Editing a nanobody against an HPt domain-containing protein

The target was an HPt domain-containing protein from Kordiimonas sediminis: MLDLRQSATVQQLISDVGEDAFLMLSEALIAEIQNAQQSLPRYLADKDWHMLEVDAHAMKSAARSFGAEALADACLDLEKYGQSSGTDGDAKAILNTFDTAAVETLNAIKKL

The starting nanobody, numbered sequentially rather than by an antibody scheme, was: EVQLVESGGGLVQAGGFLRLSCELRGSINSRGGVAWFRQAPGKEREFVAGMSYLTFYEEFVKGRFTISRDNAKSTVYLQMSSLKPEDTAIYFCARSTGMVVTFSEGEFDYWGRGTQVTVSS

Backbone model:
């Protein structure tokens, strides 16, 4: 079970920005995940490789800032898939992994 | 193809005002963070102000500078007031494709070439 407050990454973030800013940033992370849940499947289906790469990179970076490593890893795979113009990986499996990690991360944010 | 173009710098007397602009040319998502950094000669580049889901300012500019963005024009602004000689620096616009949390330099994917601000006493 993902517990964001146990992450050294999150502990450092709280140290850097304070608890109030951290909680506001965690709300922003919800919005980013919800956006990615819509945009990444759409870009993949449309074969918009540039925007798939851009948004996957953005989601990966946000996930890592909060220690959500499973989500970041899934986004890295989507980013690579876009970089290869849809040839490096199994799109359905990668999207499935992303969806699972996104839900897990959203549930973890709710426990803050 | 993604370029950030700063403008609005110049020479101004202490106590004066300037408005810096940073235009995005190219295509990235509009949800990423934006920031202004500055670098005085011989010094390390330092964060000035940034906007992501929150707006942050360094203490030395708080109350004097305002960051804003106009997503329809793909432009970020830094409104500077009560300028001091120590504000003299090259001001750089920076932009990320994703969420920015600490406003460290490594979080930004794109950088402008900078615009000079010189504040005379």
């Amino acid at each position: 079970m993902l517990d964001l407050r146990q992450s050294a990454t999150v502990q450092q973030l709280i140290s850097d920005v304070g608890e109030d800013a951290f909680l506001m940033l965690s709300e922003a992370l919800i919005a980013e995940i919800q956006n990615a849940q819509q945009s990444l499947p759409r870009y993949l289906a449309d074969k918009d490789w540039h925007m798939l790469e851009v948004d996957a990179h953005a989601m990966k970076s946000a996930a890592r800032s909060f220690g959500a490593e499973a989500l970041a890893d899934a986004c890295l795979d989507l980013e690579k898939y876009g970089q290869s113009s849809g040839t490096d990986g199994d799109a359905k499996a990668i999207l499935n992994t992303f969806d699972t990690a996104a839900v897990e991360t959203l549930n973890a944010i709710k426990k803050l | 193809e993604v370029q950030l173009v700063e403008s609005g710098g110049g020479l101004v007397q202490a106590g004066g005002f300037l408005r810096l602009s940073c235009e995005l040319r190219g295509s990235i998502n509009s949800r990423g963070g934006v920031a202004w950094f500055r670098q005085a000669p011989g010094k390390e580049r330092e964060f000035v102000a940034g906007m992501s889901y929150l707006t942050f300012y360094e203490e030395f500019v708080k109350g004097r500078f305002t960051i804003s963005r106009d997503n329809a024009k793909s432009t970020v602004y830094l409104q500077m007031s009560s300028l001091k000689p120590e504000d003299t620096a090259i001001y750089f616009c920076a932009r990320s494709t994703g969420m920015v949390v600490t406003f460290s330099e490594g979080e930004f994917d794109y950088w402008g070439r900078g615009t000079q601000v010189t504040v005379s006493s």

All structures and binding effects described here were predicted by computation, not measured.

Step 1 made the edits F56Q, V101F and E107Y, which together were predicted to impair binding. In the starting binder, V101 of CDR3 rested against target L13, L25 and S65, E107 grazed S65, and F56 of CDR2 had no lasting contact. The variant could not be placed reliably on the target, so the contacts did not show which edit was responsible. The starting design remained the incumbent.

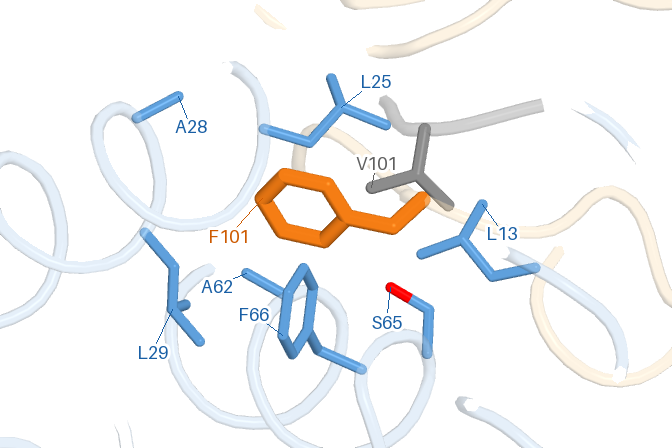
V101F near target L13, L25, A28, L29, A62, S65 and F66, with the old side chain in gray, the new one in orange and target residues in blue. Here and below, any dashes link polar atoms that lie close in one sampled model; the text goes by what most predictions agree on, which may be fewer bonds.

Step 2 combined N29S, S52N and V101F, and predicted binding fell sharply. Binder N29, in CDR1, had hydrogen-bonded to target D55, while S52, in CDR2, had no regular partner. The shorter serine might not have reached D55, but with no dependable model of the complex this was conjecture. The edits were dropped.

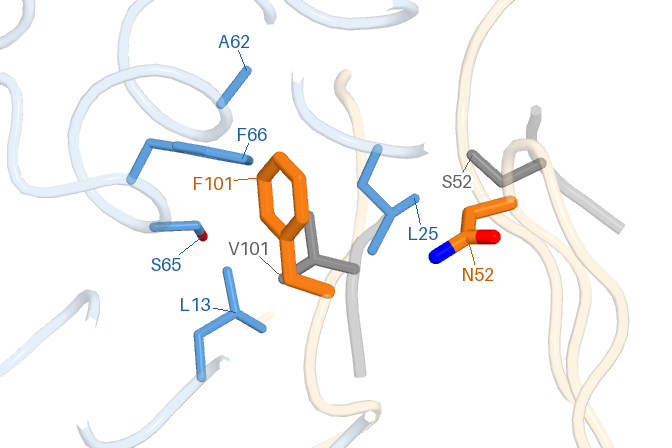
V101F and S52N with target L13, L25, A62, S65 and F66.

In step 3, L54E with E107R was predicted to impair binding severely. Binder L54, in CDR2, had lain against target A21 and M24, a nonpolar patch where a carboxylate would probably be costly to bury. The other edit reversed a charge beside target S65. No clear binding mode emerged, and neither edit was kept.

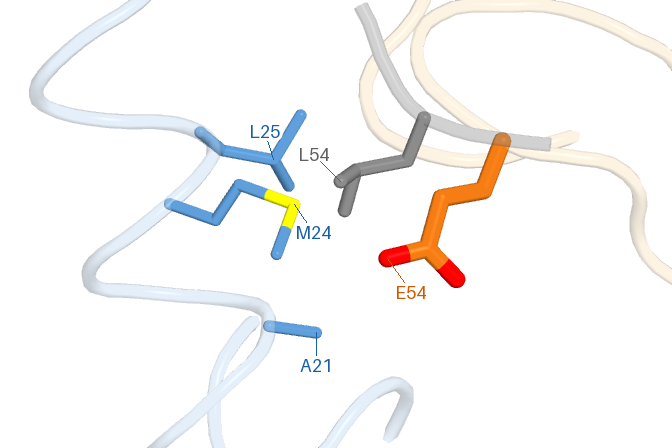
L54E beside target A21, M24 and L25.

Step 4 introduced Y53R, G98H and T102V, with a large predicted impairment of binding. Binder Y53 had touched target A28 and hydrogen-bonded to E32. In CDR3, G98 had skimmed target A58, and T102 had brushed L13, D16 and V17. A histidine ring might have been too bulky so close to A58, though the variant's placement was too uncertain to confirm it. The incumbent stood.

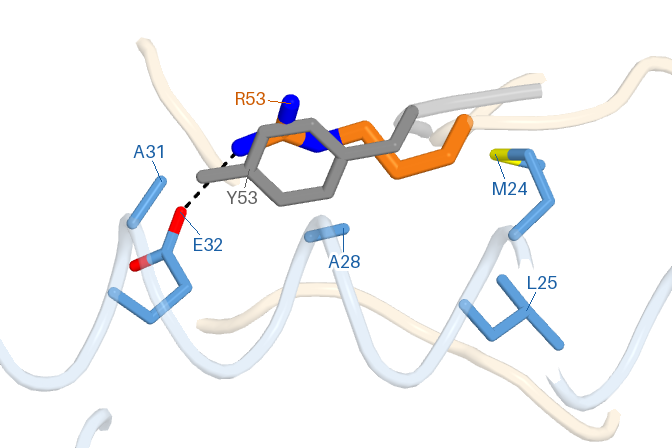
Y53R with target M24, L25, A28, A31 and E32.

Step 5 brought together S52N, V101F and E107Y, which were predicted to improve binding. Binder F101 gave up valine's contact with target L13 but settled among L25, A28, L29, A62, S65 and F66, with a backbone hydrogen bond to S65. An aromatic ring plausibly filled this largely nonpolar site between helices better than valine had. Binder Y107 lay along target S61, R64 and S65 and hydrogen-bonded to the R64 backbone, while N52 just reached target L25.

The whole binder also shifted. Its F56 met target V17, T102 met S65, and M99 formed a backbone-to-backbone hydrogen bond with A62. Hydrogen bonds from binder S27, N29 and Y53 to target H50, D55 and E32, respectively, were lost. Each of these edits had appeared in a rejected variant, so their value seemed to depend on the combination. This design became the incumbent.

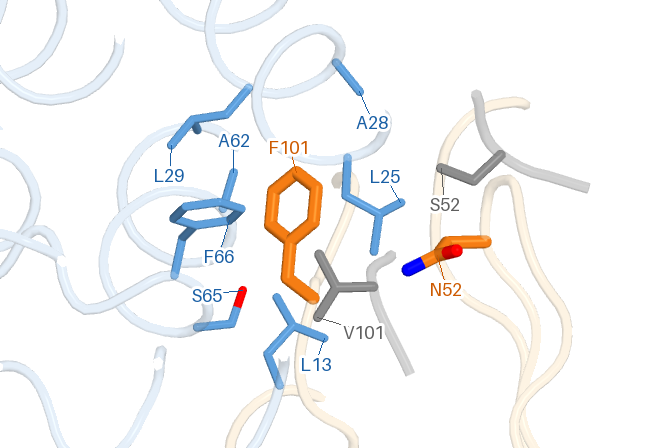
V101F and S52N with target L13, L25, A28, L29, A62, S65 and F66.

Step 6, T97S plus D109S, was predicted to impair binding greatly. Both CDR3 residues had pressed against target H57, and D109 had also hydrogen-bonded to it. The serines removed a methyl group and a carboxylate, possibly loosening that hold, but no credible complex was available to inspect. The pair was discarded.

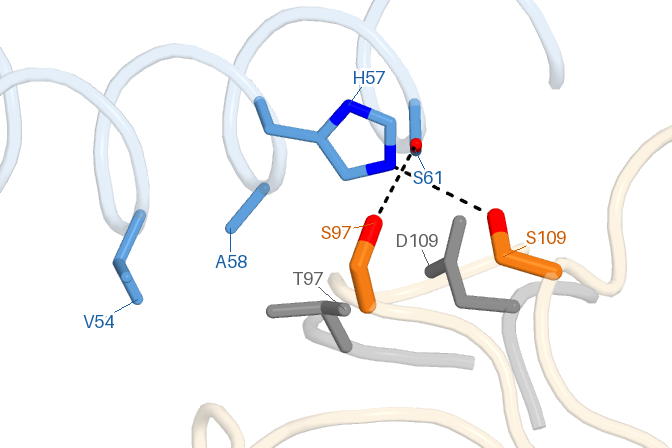
T97S and D109S near target V54, H57, A58 and S61.

Step 7 paired N52G with F56D, and the predicted loss of binding was large. Binder N52 had only a light touch on target L25, while F56 leaned on V17. Aspartate would have set a charge beside that valine, and glycine might have made CDR2 floppier. The variant found no convincing position, and the incumbent was retained.

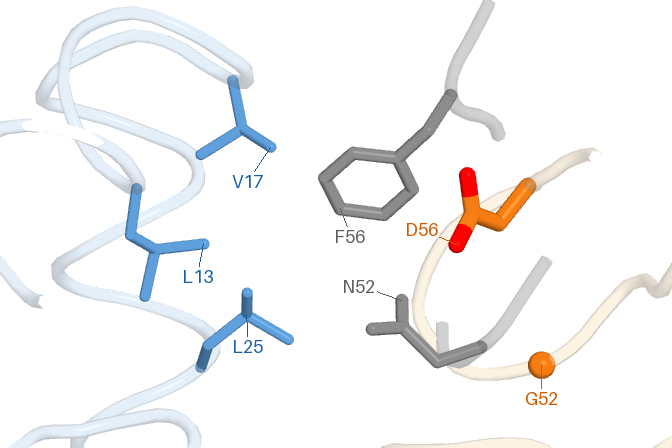
F56D and N52G with target L13, V17 and L25.

The edits of step 8, Y53N and T102K, were predicted to improve binding. Binder Y53, which had rested on target L25 since the shift, gave way to an asparagine that merely brushed M24, L25 and A28. K102 sat against target S65, as threonine had. No new interaction explained the gain, and it could not be assigned to either edit. Both were carried forward in the new incumbent.

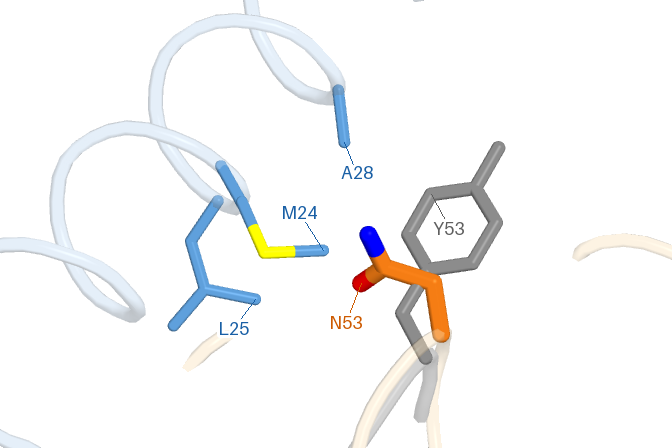
Y53N beside target M24, L25 and A28.

Step 9 tried F56Y, G98I and Y107F, a set predicted to impair binding heavily. One edit added a hydroxyl to the ring beside target V17, and another removed one from the ring beside S65. G98I put a branched side chain where glycine had skimmed target A58, again suggesting crowding. Without a trustworthy structure these effects could not be separated. None was kept.

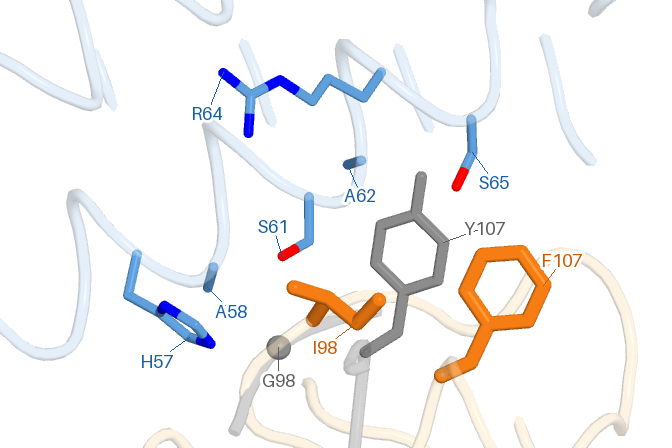
G98I and Y107F with target H57, A58, S61, A62, R64 and S65.

Step 10 made N29S, N53K and F56Q, and predicted binding improved. Binder K53 lay firmly against target L25 and A28, which asparagine had only brushed, probably using the hydrocarbon stretch of its side chain. Q56 preserved the contact with target V17, and binder L54 now reached V17 too. Position 29 had no persistent contact before or after. N29S and F56Q had each been in an earlier rejected set, but on this background they entered the new incumbent along with N53K.

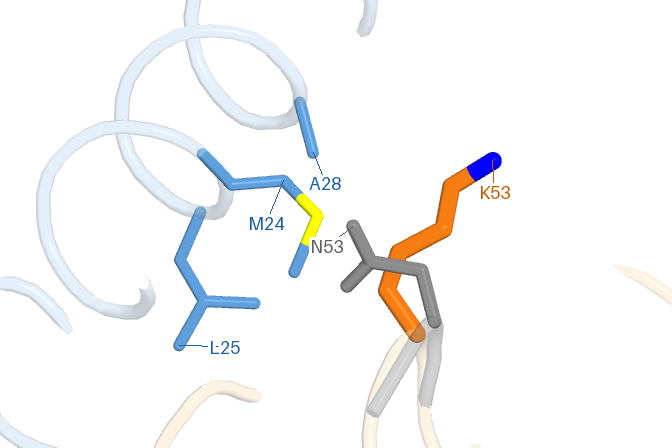
N53K against target M24, L25 and A28.

In step 11, R31Y and Y107E were predicted to impair binding substantially. Binder R31, in CDR1, had formed a salt bridge with target E32 that tyrosine could not replace. Y107E restored the starting glutamate, removing the ring that lay along target S61, R64 and S65. Either loss could have mattered, and the variant had no well-defined placement. It was rejected.

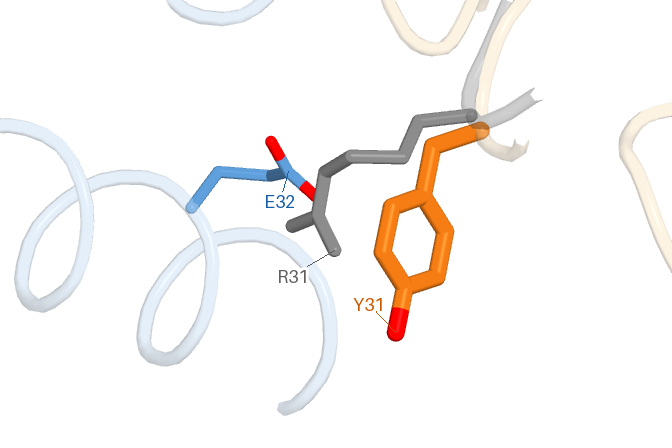
R31Y near target E32, with the variant overlaid on the earlier design's pose.

Step 12 combined V34A, T97A and F108L and left predicted binding about the same. Binder positions 34 and 108 made no sustained contact with either side chain. A97 only grazed target H57 and A58, where threonine had pressed on H57. Binder L54 also lost target V17, and M99 lost A28, at little apparent cost. The incumbent was unchanged.

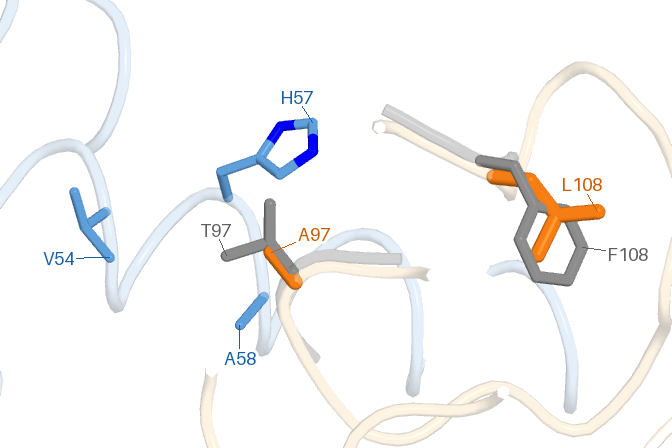
T97A and F108L with target V54, H57 and A58.

Step 13, T97A with G106T, had little predicted effect on binding. Alanine again lightened the contact with target H57, and binder position 106, in CDR3, stayed clear of the target. The tolerance of alanine hinted that the loss in step 6 owed more to D109S, although that edit had not been tested alone. The edits were not adopted.

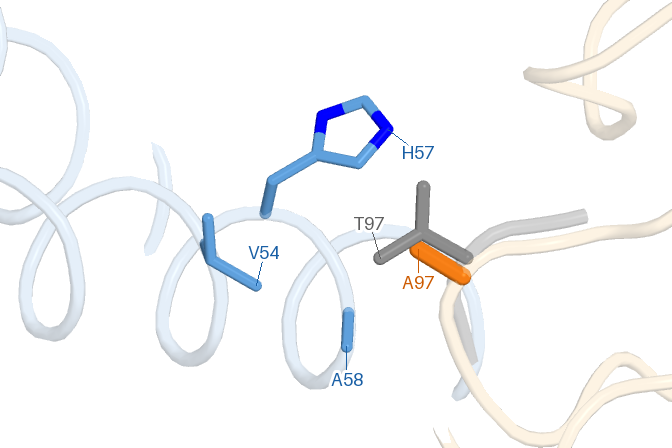
T97A near target V54, H57 and A58.

With E58A and F108L, in step 14, binding was predicted to stay much as it was. Neither binder position, in CDR2 and CDR3 respectively, engaged the target before or after. The backbone hydrogen bond between binder M99 and target A62 disappeared without an evident penalty. The incumbent stayed.

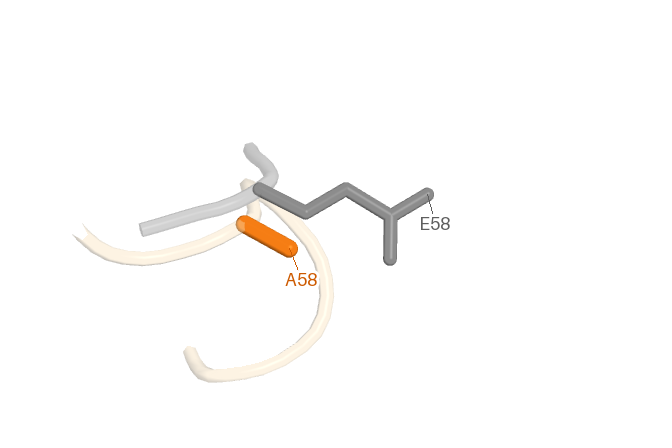
E58A, with no target residue close enough to be drawn.

Step 15 made M99F, F101L and Y107G, which were predicted to impair binding drastically. Binder M99 had lain against target A28 and E32, and a rigid ring might have fitted there less easily. Leucine offered less surface to the site around target L25, L29 and F66, and glycine left no side chain to cover S61, R64 and S65. No reliable complex was obtained to apportion the loss, and the set was dropped.

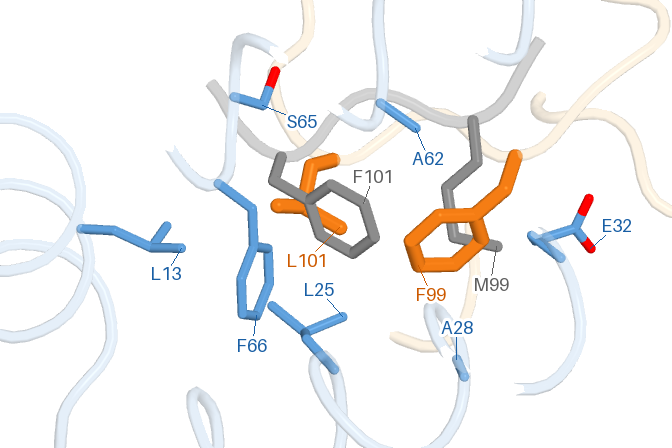
F101L and M99F with target L13, L25, A28, E32, A62, S65 and F66.

Step 16 joined E58A and G106T, with essentially no change in predicted binding. Both binder positions remained without lasting target contacts, consistent with steps 13 and 14. The incumbent was kept.

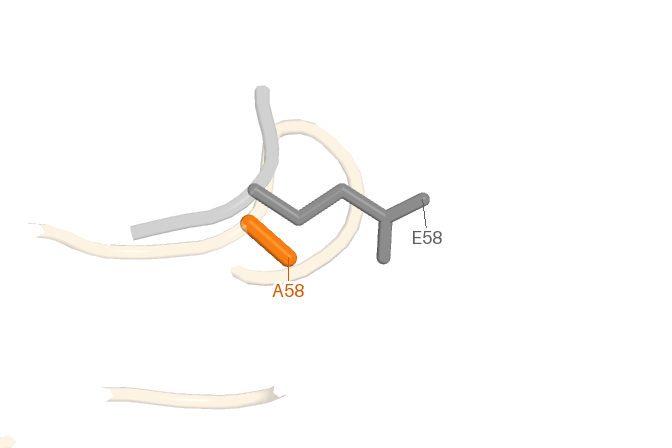
E58A, shown without target residues because none lies near enough.

For step 17, the edits T97I, G98E and F101R brought a steep predicted decline in binding. Arginine would have carried a charge into the site where binder F101 met target L25, L29 and F66, while the other edits added bulk beside target H57 and A58. These were plausible causes only, since the variant's position was unresolved. It was set aside.

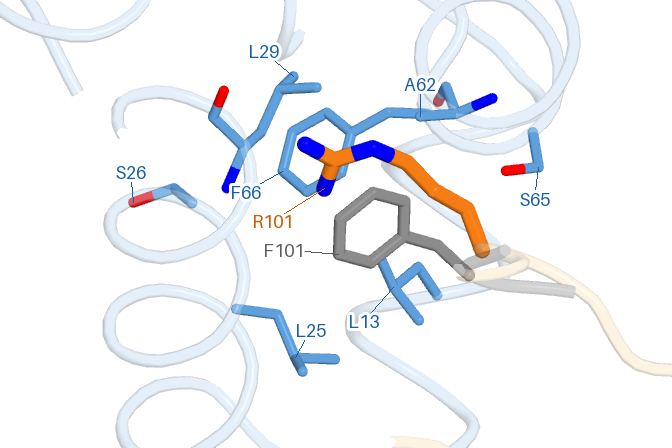
F101R with target L13, L25, S26, L29, A62, S65 and F66, the variant overlaid on the earlier design's pose.

Step 18 applied T97A and F108L, and predicted binding was roughly level. Binder A97 lightly touched target H57 and A58, and L108 stayed off the interface. Binder M99 lost both its contact with target A28 and its backbone hydrogen bond to A62, suggesting that neither was essential. The edits were not carried forward.

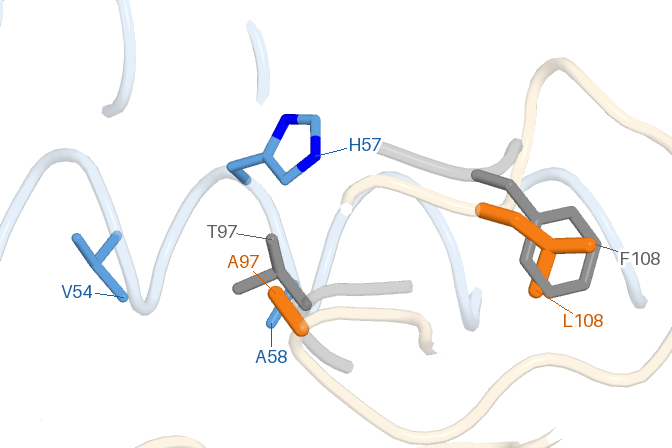
T97A and F108L near target V54, H57 and A58.

Step 19 introduced T97R, G98D and V100I, which were predicted to impair binding markedly. Binder T97, G98 and V100 had faced target H57, A58 and S61, respectively, and each edit enlarged a residue close to that helix. Crowding was a reasonable inference, though no dependable structure supported it. The incumbent held.

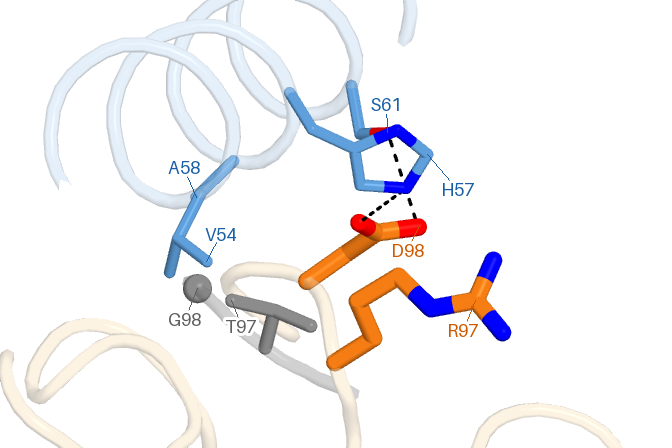
T97R and G98D with target V54, H57, A58 and S61.

The best design was the incumbent from step 10, predicted to bind far better than the start and with a confidently modelled interface. It carried N29S, S52N, Y53K, F56Q, V101F, T102K and E107Y.

Its sequence was: EVQLVESGGGLVQAGGFLRLSCELRGSISSRGGVAWFRQAPGKEREFVAGMNKLTQYEEFVKGRFTISRDNAKSTVYLQMSSLKPEDTAIYFCARSTGMVFKFSEGYFDYWGRGTQVTVSS

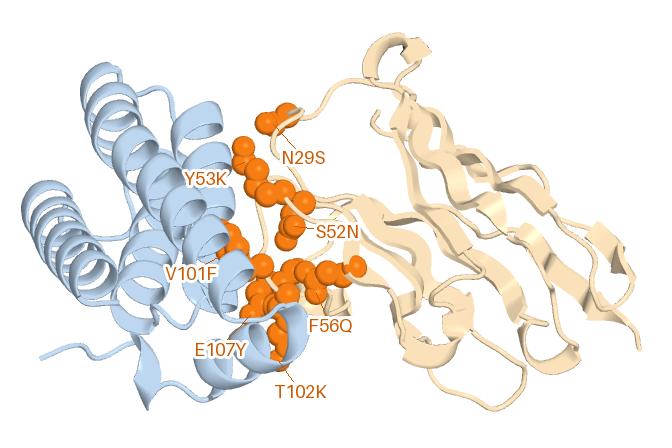
The final complex, with the target in pale blue, the binder in pale orange and side chains that differ from the start as orange spheres.

The predictions favored a binder that covered the target's helical face mainly with CDR3. At its center was an aromatic ring, binder F101, among target L25, A28, L29, A62, S65 and F66. Beside it, a flexible M99 lay against target A28 and E32, V100 met S61, and Y107 covered S61, R64 and S65. CDR2 supplied nonpolar surface through L54 on target V17, A21, M24 and L25, and through the long side chain of K53 on L25 and A28, with Q56 adjoining V17. The favored polar partners were binder R31 for target E32 and binder D109 for target H57. Binder position 97 accepted threonine or alanine, and the edits to alanine at 34 and 58, threonine at 106 and leucine at 108 made little difference.

The predictions disfavored sets of edits that replaced binder G98 with anything larger, put acidic residues at 54 or 56, exchanged F101 or Y107 once they were in place, or removed R31 or D109. Because edits always came in groups, these cautions were inferences rather than isolated effects, and an edit rejected in one combination could be favored in another.